Engineer: The target is a thioesterase domain-containing protein from Sandaracinus amylolyticus.

Target sequence: MTPAALEGLLQRAREARDPSVLVAAIPYAQFLGLGLEPDGDGVRGRLRYDESLIGDATIPALHGGTIAALLESTAILDVLWRAEDEIVLPRTITFTIDYLRSGRPVDTLCRASIVRQGKRVVVVDVRAFQDDDESRPIATAVVHLLVARDTSDAD

Starting minibinder: SLERVKEFLRELISDPDDVNINSLYLAFRLLVGVVVDSKGGFGRFTMRYDSESMVESIKEVQKAIKENPNISPEDKKIYLEMAELLKKFFEQ

Here is the predicted structure of the unmutated complex.
Amino acid sequence: MTPAALEGLLQRAREARDPSVLVAAIPYAQFLGLGLEPDGDGVRGRLRYDESLIGDATIPALHGGTIAALLESTAILDVLWRAEDEIVLPRTITFTIDYLRSGRPVDTLCRASIVRQGKRVVVVDVRAFQDDDESRPIATAVVHLLVARDTSDAD
Amino acid sequence: SLERVKEFLRELISDPDDVNINSLYLAFRLLVGVVVDSKGGFGRFTMRYDSESMVESIKEVQKAIKENPNISPEDKKIYLEMAELLKKFFEQ
């Protein structure tokens, strides 16, 4: 996606007050049931449950990779949603995840919080939770995102 | 069953030139998730996304997939094809 297309996507999402439009910045996210929805003045991620997302049928439990995808995508799209000056798609530098509890076969919500807003790097804390209970997350992560142009261009 | 994950991976394998870098990172994360789930699904995991670290991580994922007796030969084929494609992309 070109910078102009990304900027247009963000503008359309904001004008429509519909953050779900931003999921198009990550082309295969909708295929996995990853979505983005309003959360007060911000946004939150949602992984829509489907039985094809079950990784361990004996519990049952959601596949850890899809929970990680929800956490990372929510961090990226939250930062994009908040961008004001230079519109770039945030790129993951590091992703540290803690898997805390099995994900049950229901929808999973994800909320991001910016821990540090640097000029080039944003540090985001994200948590995935079910039953609207953020106090008992199934997983948490810290994501370091590059929000500047490619390092070859950004000197 | 992981059918949605496998469908996503098959689509990327069939048309690797028509995806952005974030879709490749998503595919990588899904492969890592296969490995994490095979190890019990709990704990802390860190991934670094520079090319050299990605290639190293992909090699570890390939080894873990090959050595896992709980992954069917058919599923291994899909996962290893995607891993090889990712490795080639990041080795460039």
């Amino acid at each position: 996606m070109t910078p102009a297309a990304l900027e247009g996507l963000l503008q359309r999402a904001r004008e429509a007050r519909d953050p779900s439009v931003l999921v198009a910045a990550i082309p295969y996210a909708q295929f996995l049931g990853l979505g983005l929805e309003p959360d007060g003045d911000g946004v939150r991620g949602r992984l829509r449950y489907d039985e094809s997302l079950i990784g361990d049928a004996t519990i049952p439990a959601l596949h850890g990779g899809t929970i990680a995808a929800l956490l990372e995508s929510t961090a990226i799209l939250d930062v994009l949603w908040r961008a004001e000056d230079e519109i770039v798609l945030p790129r993951t530098i590091t992703f540290t995840i803690d898997y805390l509890r099995s994900g049950r076969p229901v929808d999973t919500l994800c909320r991001a919080s910016i821990v540090r807003q640097g000029k080039r790097v944003v540090v985001v804390d994200v948590r995935a939770f079910q039953d609207d209970d953020e106090s008992r997350p199934i997983a948490t992560a810290v994501v370091h995102l590059l929000v500047a142009r490619d390092t070859s261009d950004a000197d | 069953s992981l059918e949605r994950v496998k469908e996503f991976l098959r689509e990327l394998i069939s048309d690797p030139d028509d995806v952005n870098i974030n879709s490749l990172y998503l595919a990588f994360r899904l492969l890592v998730g296969v490995v994490v789930d095979s190890k019990g699904g709990f704990g802390r995991f860190t991934m670094r996304y520079d090319s050299e670290s990605m290639v190293e991580s992909i090699k570890e994922v390939q080894k873990a997939i090959k050595e896992n007796p709980n992954i069917s030969p058919e599923d291994k084929k899909i996962y290893l094809e995607m891993a090889e494609l990712l490795k080639k992309f990041f080795e460039q």

Analyst: All structures and binding effects discussed here are predicted, not measured.

Engineer: Would L2V/E11A/D37F/R44Q in the binder count as affinity-maturing?

Analyst: No, it erodes predicted affinity. Q44 keeps a hydrogen bond to target D98 but loses arginine's salt bridge. F37 gives up a hydrogen bond to the target's G64 backbone, and V2 loosens its contacts. Any of these losses could contribute.

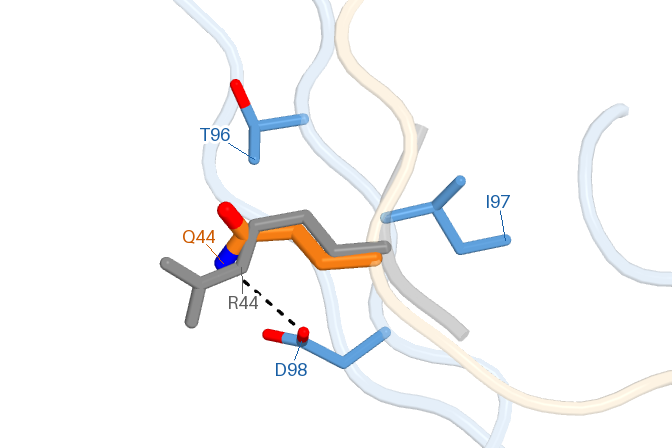
R44Q beside target T96 and D98, with the old side chain gray, the new one orange and target residues blue. Dashes in these pictures mark polar contacts in a single prediction; the text follows the consensus of the predictions, so the two can differ.

Engineer: Is N22W/V34K/D37Q/R44Y bad news for binding?

Analyst: Yes, very bad news in the predictions. W22 reaches target E72 and R91, but the binder shifts, again losing the salt bridge to D98 and the hydrogen bond to G64.

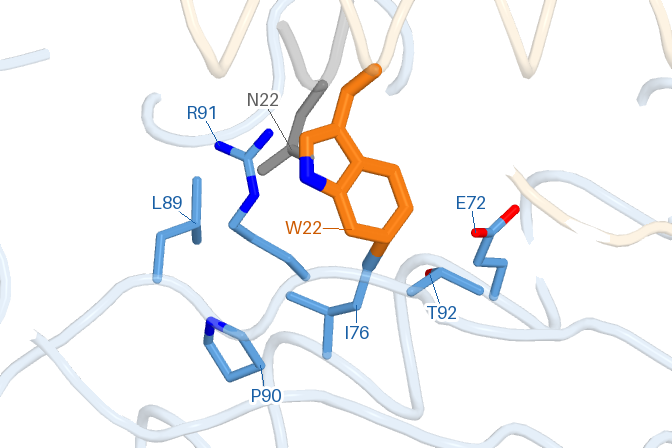
N22W near target E72, L89 and R91.

Engineer: Is E3S/G43N/R44T/T46I deleterious to binding?

Analyst: Yes, it is predicted to be deleterious. N43 preserves the backbone pairing with target Y99, but I46 cannot make threonine's hydrogen bond to target T96, and T44 loses the salt bridge. Target D98 may prefer a positive partner, though these combined mutations cannot establish that.

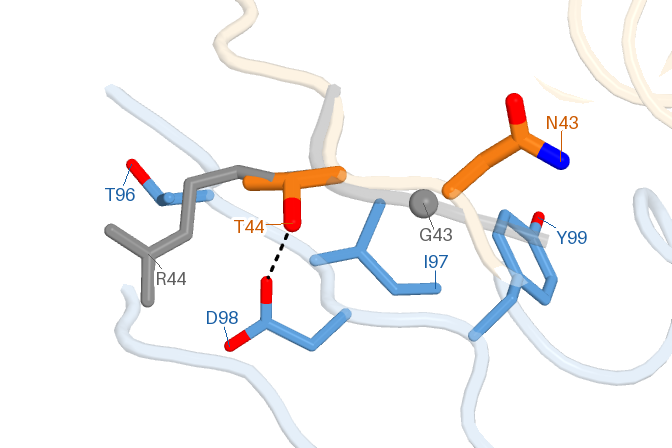
R44T and G43N alongside target T96, D98 and Y99.

Engineer: What would you anticipate from Y49T?

Analyst: A large improvement in predicted binding, making this variant the parent. In the loop after the binder's strand, tyrosine hydrogen-bonds to target E72. Threonine instead bonds to the backbone of target T92 and I93, while keeping the existing backbone pairing. Its short reach probably helps fasten the end of the strand.

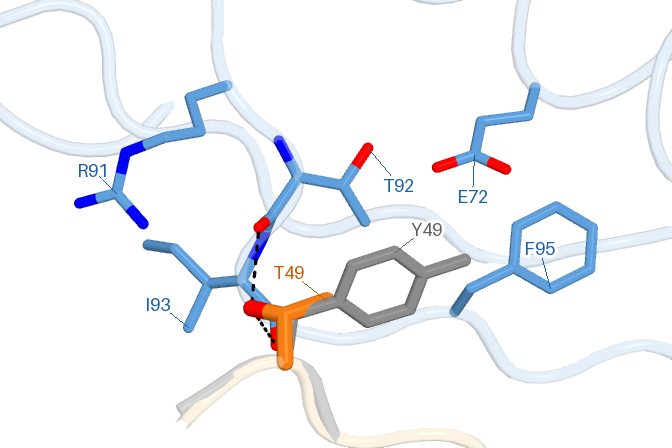
Y49T with target E72, T92 and I93.

Engineer: Would L26Q mature the affinity of that parent?

Analyst: No, predicted affinity falls. L26, on the binder's second helix, nestles among target I26, Y28, A29, A69 and E72. Glutamine adds a hydrogen bond to S73 but retains packing only against Y28 and A69. In this parent, the bond apparently fails to repay the lost hydrophobic contact.

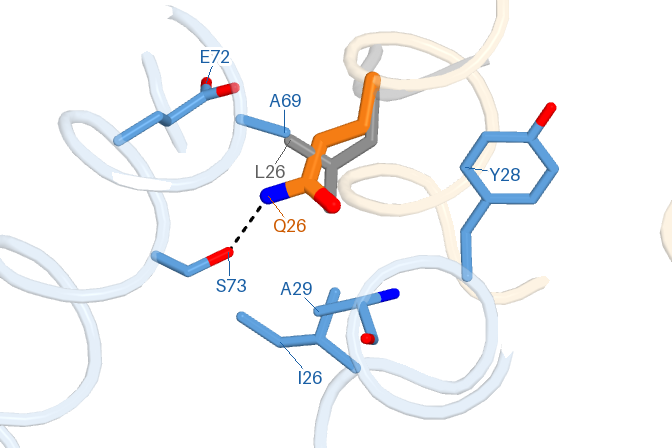
L26Q among target Y28, A69 and S73.

Engineer: Does Y25N/L26F/L30K/F42M spell bad news for binding?

Analyst: Yes, predicted binding is far worse. F26 touches more of the target, but N25 lets go of target T92, and M42 largely withdraws from L100 and R101. K30 loses leucine's packing against target Y28, L32 and G65, a patch probably ill suited to a charge.

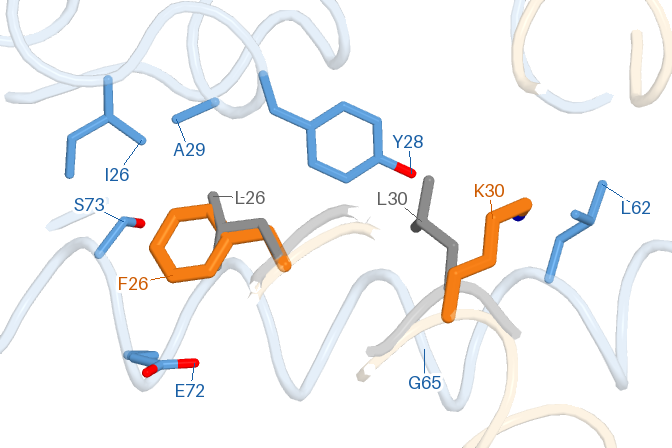
L26F and L30K near target Y28, G65 and S73.

Engineer: Is N20D/L26Q/R29L/L30F deleterious?

Analyst: No, it is predicted to be advantageous and becomes the parent. F30 moves onto target H63, which binder L2 and D37 now also contact. L29 keeps target F95 but gives up the E72 salt bridge, D20 loses its contacts, and Q26 bonds to target S73. These exchanges don't clearly explain the gain, but a mutation unfavorable alone can evidently belong to a favorable combination.

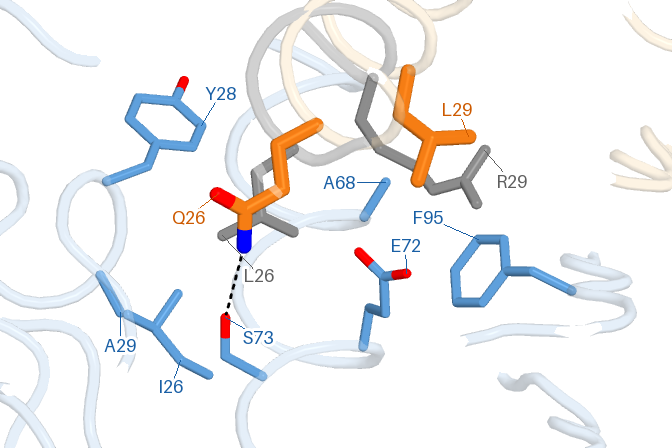
L26Q and R29L with target E72, S73 and F95.

Engineer: What outcome would you expect from V5N/L12E/F45V/N70G?

Analyst: A predicted improvement, so all four mutations carry forward. On the first helix, V5 lies against target Y28 and F31, whereas N5 hydrogen-bonds to Y28 and the S52 backbone. V45 keeps the backbone pairing with target I97, while E12 and G70 make little or no contact. N5 is a plausible contributor, though its effect isn't isolated.

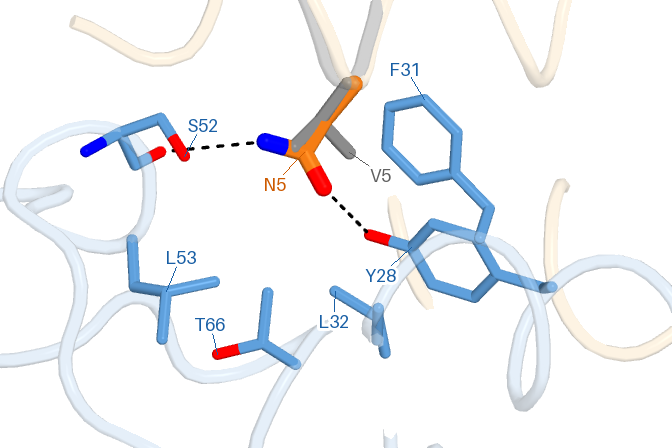
V5N beside target Y28, F31 and S52.

Engineer: Would R4E/F8L/Y25F/V34A be affinity-maturing?

Analyst: No, it erodes modelled affinity. The smaller L8 loses target P27, A34 only grazes H63, and binder L2 leaves target L53, I54 and G55. F25's added contacts with target E72 and F95 seemingly don't compensate.

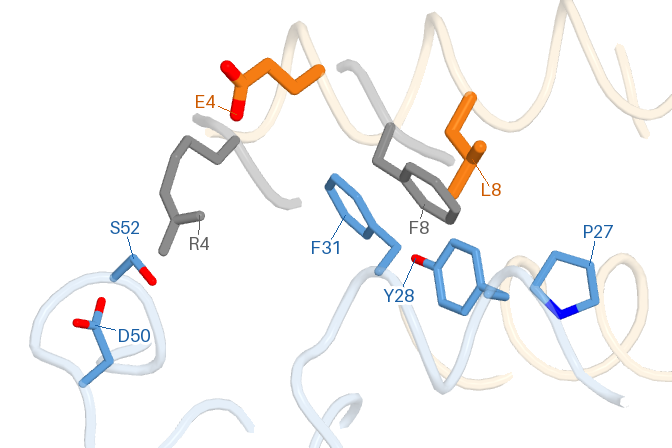
F8L and R4E near target P27, Y28 and F31.

Engineer: Is V34N bad news for binding?

Analyst: Neither good nor bad, by prediction, so the parent stays. Asparagine keeps valine's contact with target H63 and adds a hydrogen bond, but binder F30 and D37 lose theirs to that histidine. The changes may cancel.

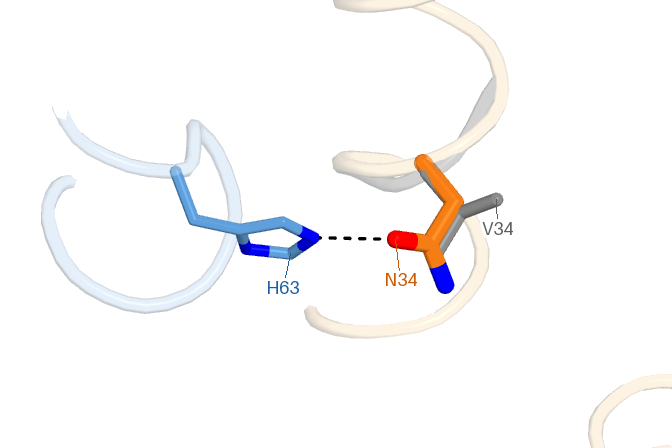
V34N next to target H63.

Engineer: Is F8V/E12D/N22F/F30M deleterious?

Analyst: Yes, severely so in the predictions. V8 loses target P27, M30 loses the backbone hydrogen bond to H63, and binder L2 sheds packing. Both F22 and M30 touch more target residues than their predecessors, so broader contact alone is a poor guide.

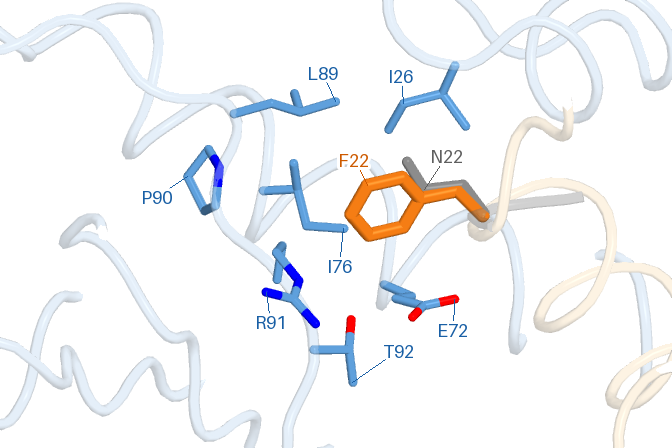
N22F among target I76, L89 and R91.

Engineer: What would you anticipate for L2V/L9M/N22H/F30D?

Analyst: A steep decline in predicted binding. V2 and M9 disengage from the target, while D30 puts a charge in place of an aromatic ring beside target H63. New hydrogen bonds, from D30 to target Y28 and H63 and from H22 to the P90 backbone, appear insufficient to compensate.

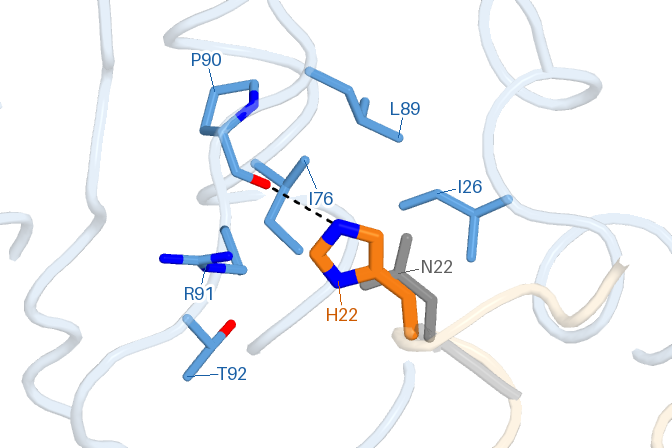
N22H near target I76, P90 and R91.

Engineer: Would L2V alone mature affinity?

Analyst: No, predicted affinity stays about flat, and L2 remains. Valine holds target L53 and H63 while losing I54 and G55. This mutation by itself therefore doesn't account for the previous variant's decline.

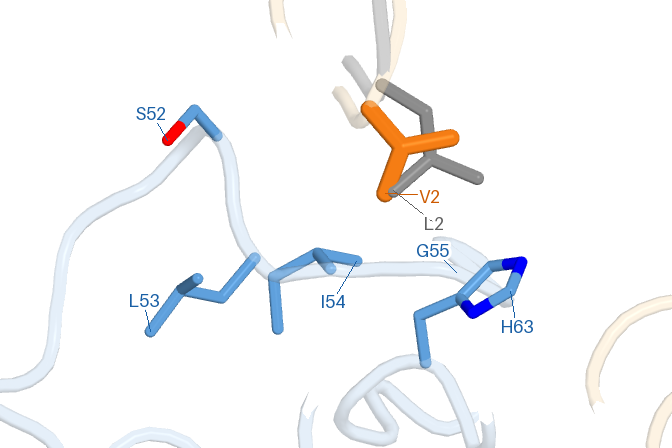
L2V beside target L53, I54, G55 and H63.

Engineer: Is N22M bad news?

Analyst: No, it is predicted to make little difference, and it isn't kept. N22 only brushes the target, whereas methionine rests against target I26, E72 and I76. Binder Q26 loses its hydrogen bond to E72, possibly offsetting that packing.

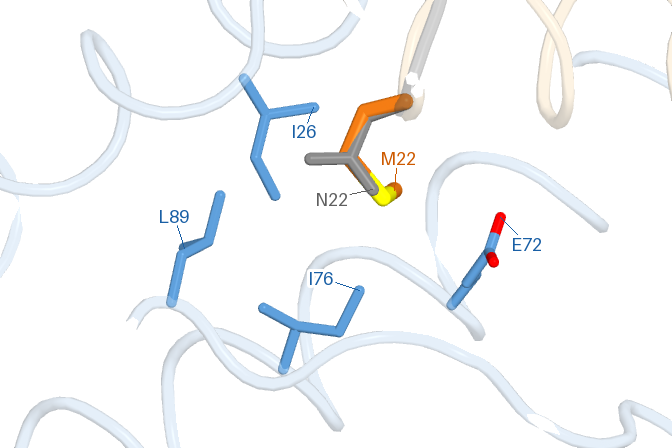
N22M with target I26, E72 and I76.

Engineer: Is D20E deleterious to binding?

Analyst: No, it is computed to be neutral, leaving the parent unchanged. The longer loop side chain keeps target P27 and reaches the M1 backbone. A hydrogen bond to a potentially mobile chain end may be worth little.

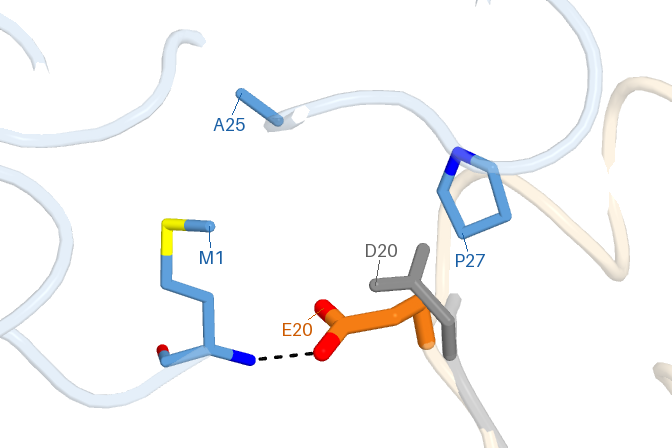
D20E near target M1 and P27.

Engineer: What would you expect from R48E?

Analyst: Essentially no change in predicted binding, so R48 stays. Either side chain lies against target T94 without a salt bridge, suggesting that charge matters little at this strand position.

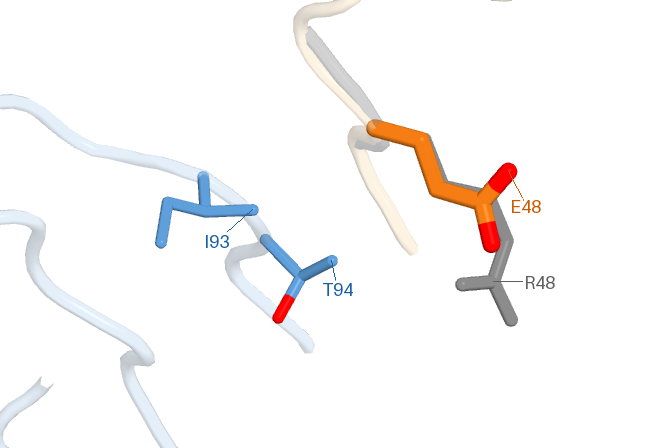
R48E alongside target I93 and T94.

Engineer: Would F8M/L9E/Q26R/M47Y count as affinity-maturing?

Analyst: No, predicted affinity drops sharply. M8 and E9 abandon the patch around target Y28, and R26 loses glutamine's hydrogen bonds to target E72 and S73. Y47 preserves both pairing and packing with target F95, so the helix mutations seem the likelier cause.

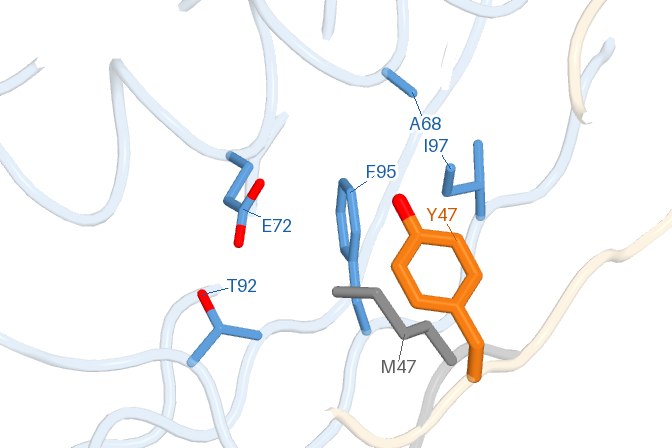
M47Y near target A68, F95 and I97.

Engineer: Which design is best overall?

Analyst: The one combining Y49T, N20D/L26Q/R29L/L30F and V5N/L12E/F45V/N70G. It is predicted to bind far better than the start, with a confidently modelled interface.

Final sequence: SLERNKEFLREEISDPDDVDINSLYQAFLFLVGVVVDSKGGFGRVTMRTDSESMVESIKEVQKAIKENPGISPEDKKIYLEMAELLKKFFEQ

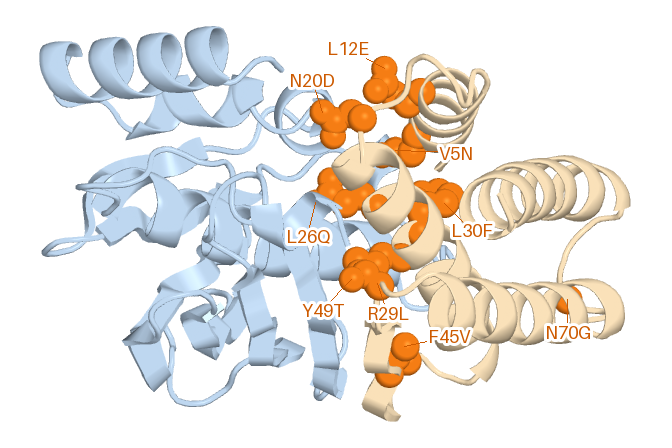
The final complex, with the target pale blue, the binder pale orange and side chains that differ from the start as orange spheres.

Engineer: What does this target want from a binder?

Analyst: The predictions favor backbone pairing from binder positions 43, 45, 47 and 49 to target Y99, I97, F95 and I93. A small hydroxyl-bearing threonine at 49 is the clearest individual gain. Along that strand, the favored design keeps positive R44 opposite target D98 and hydrogen-bonding T46 opposite T96, with aromatic F42 just before it.

On the first helix, the predictions favor hydrophobic F8 and L9 and polar N5 around target Y28. On the second, they favor nonpolar L29 against target F95, and F30, V34 and hydrogen-bonding D37 around target H63. Binder Q26 bonds to target E72 and S73, but is favored only alongside other mutations. Most of these preferences are inferred from combined changes.

The predictions argue against combinations that shrink binder F8, put a charge at 9 or 30, or remove the R44 salt bridge. They tolerate the single substitutions at 2, 20, 22, 34 and 48, but extra contacts there bring no clear gain in predicted binding.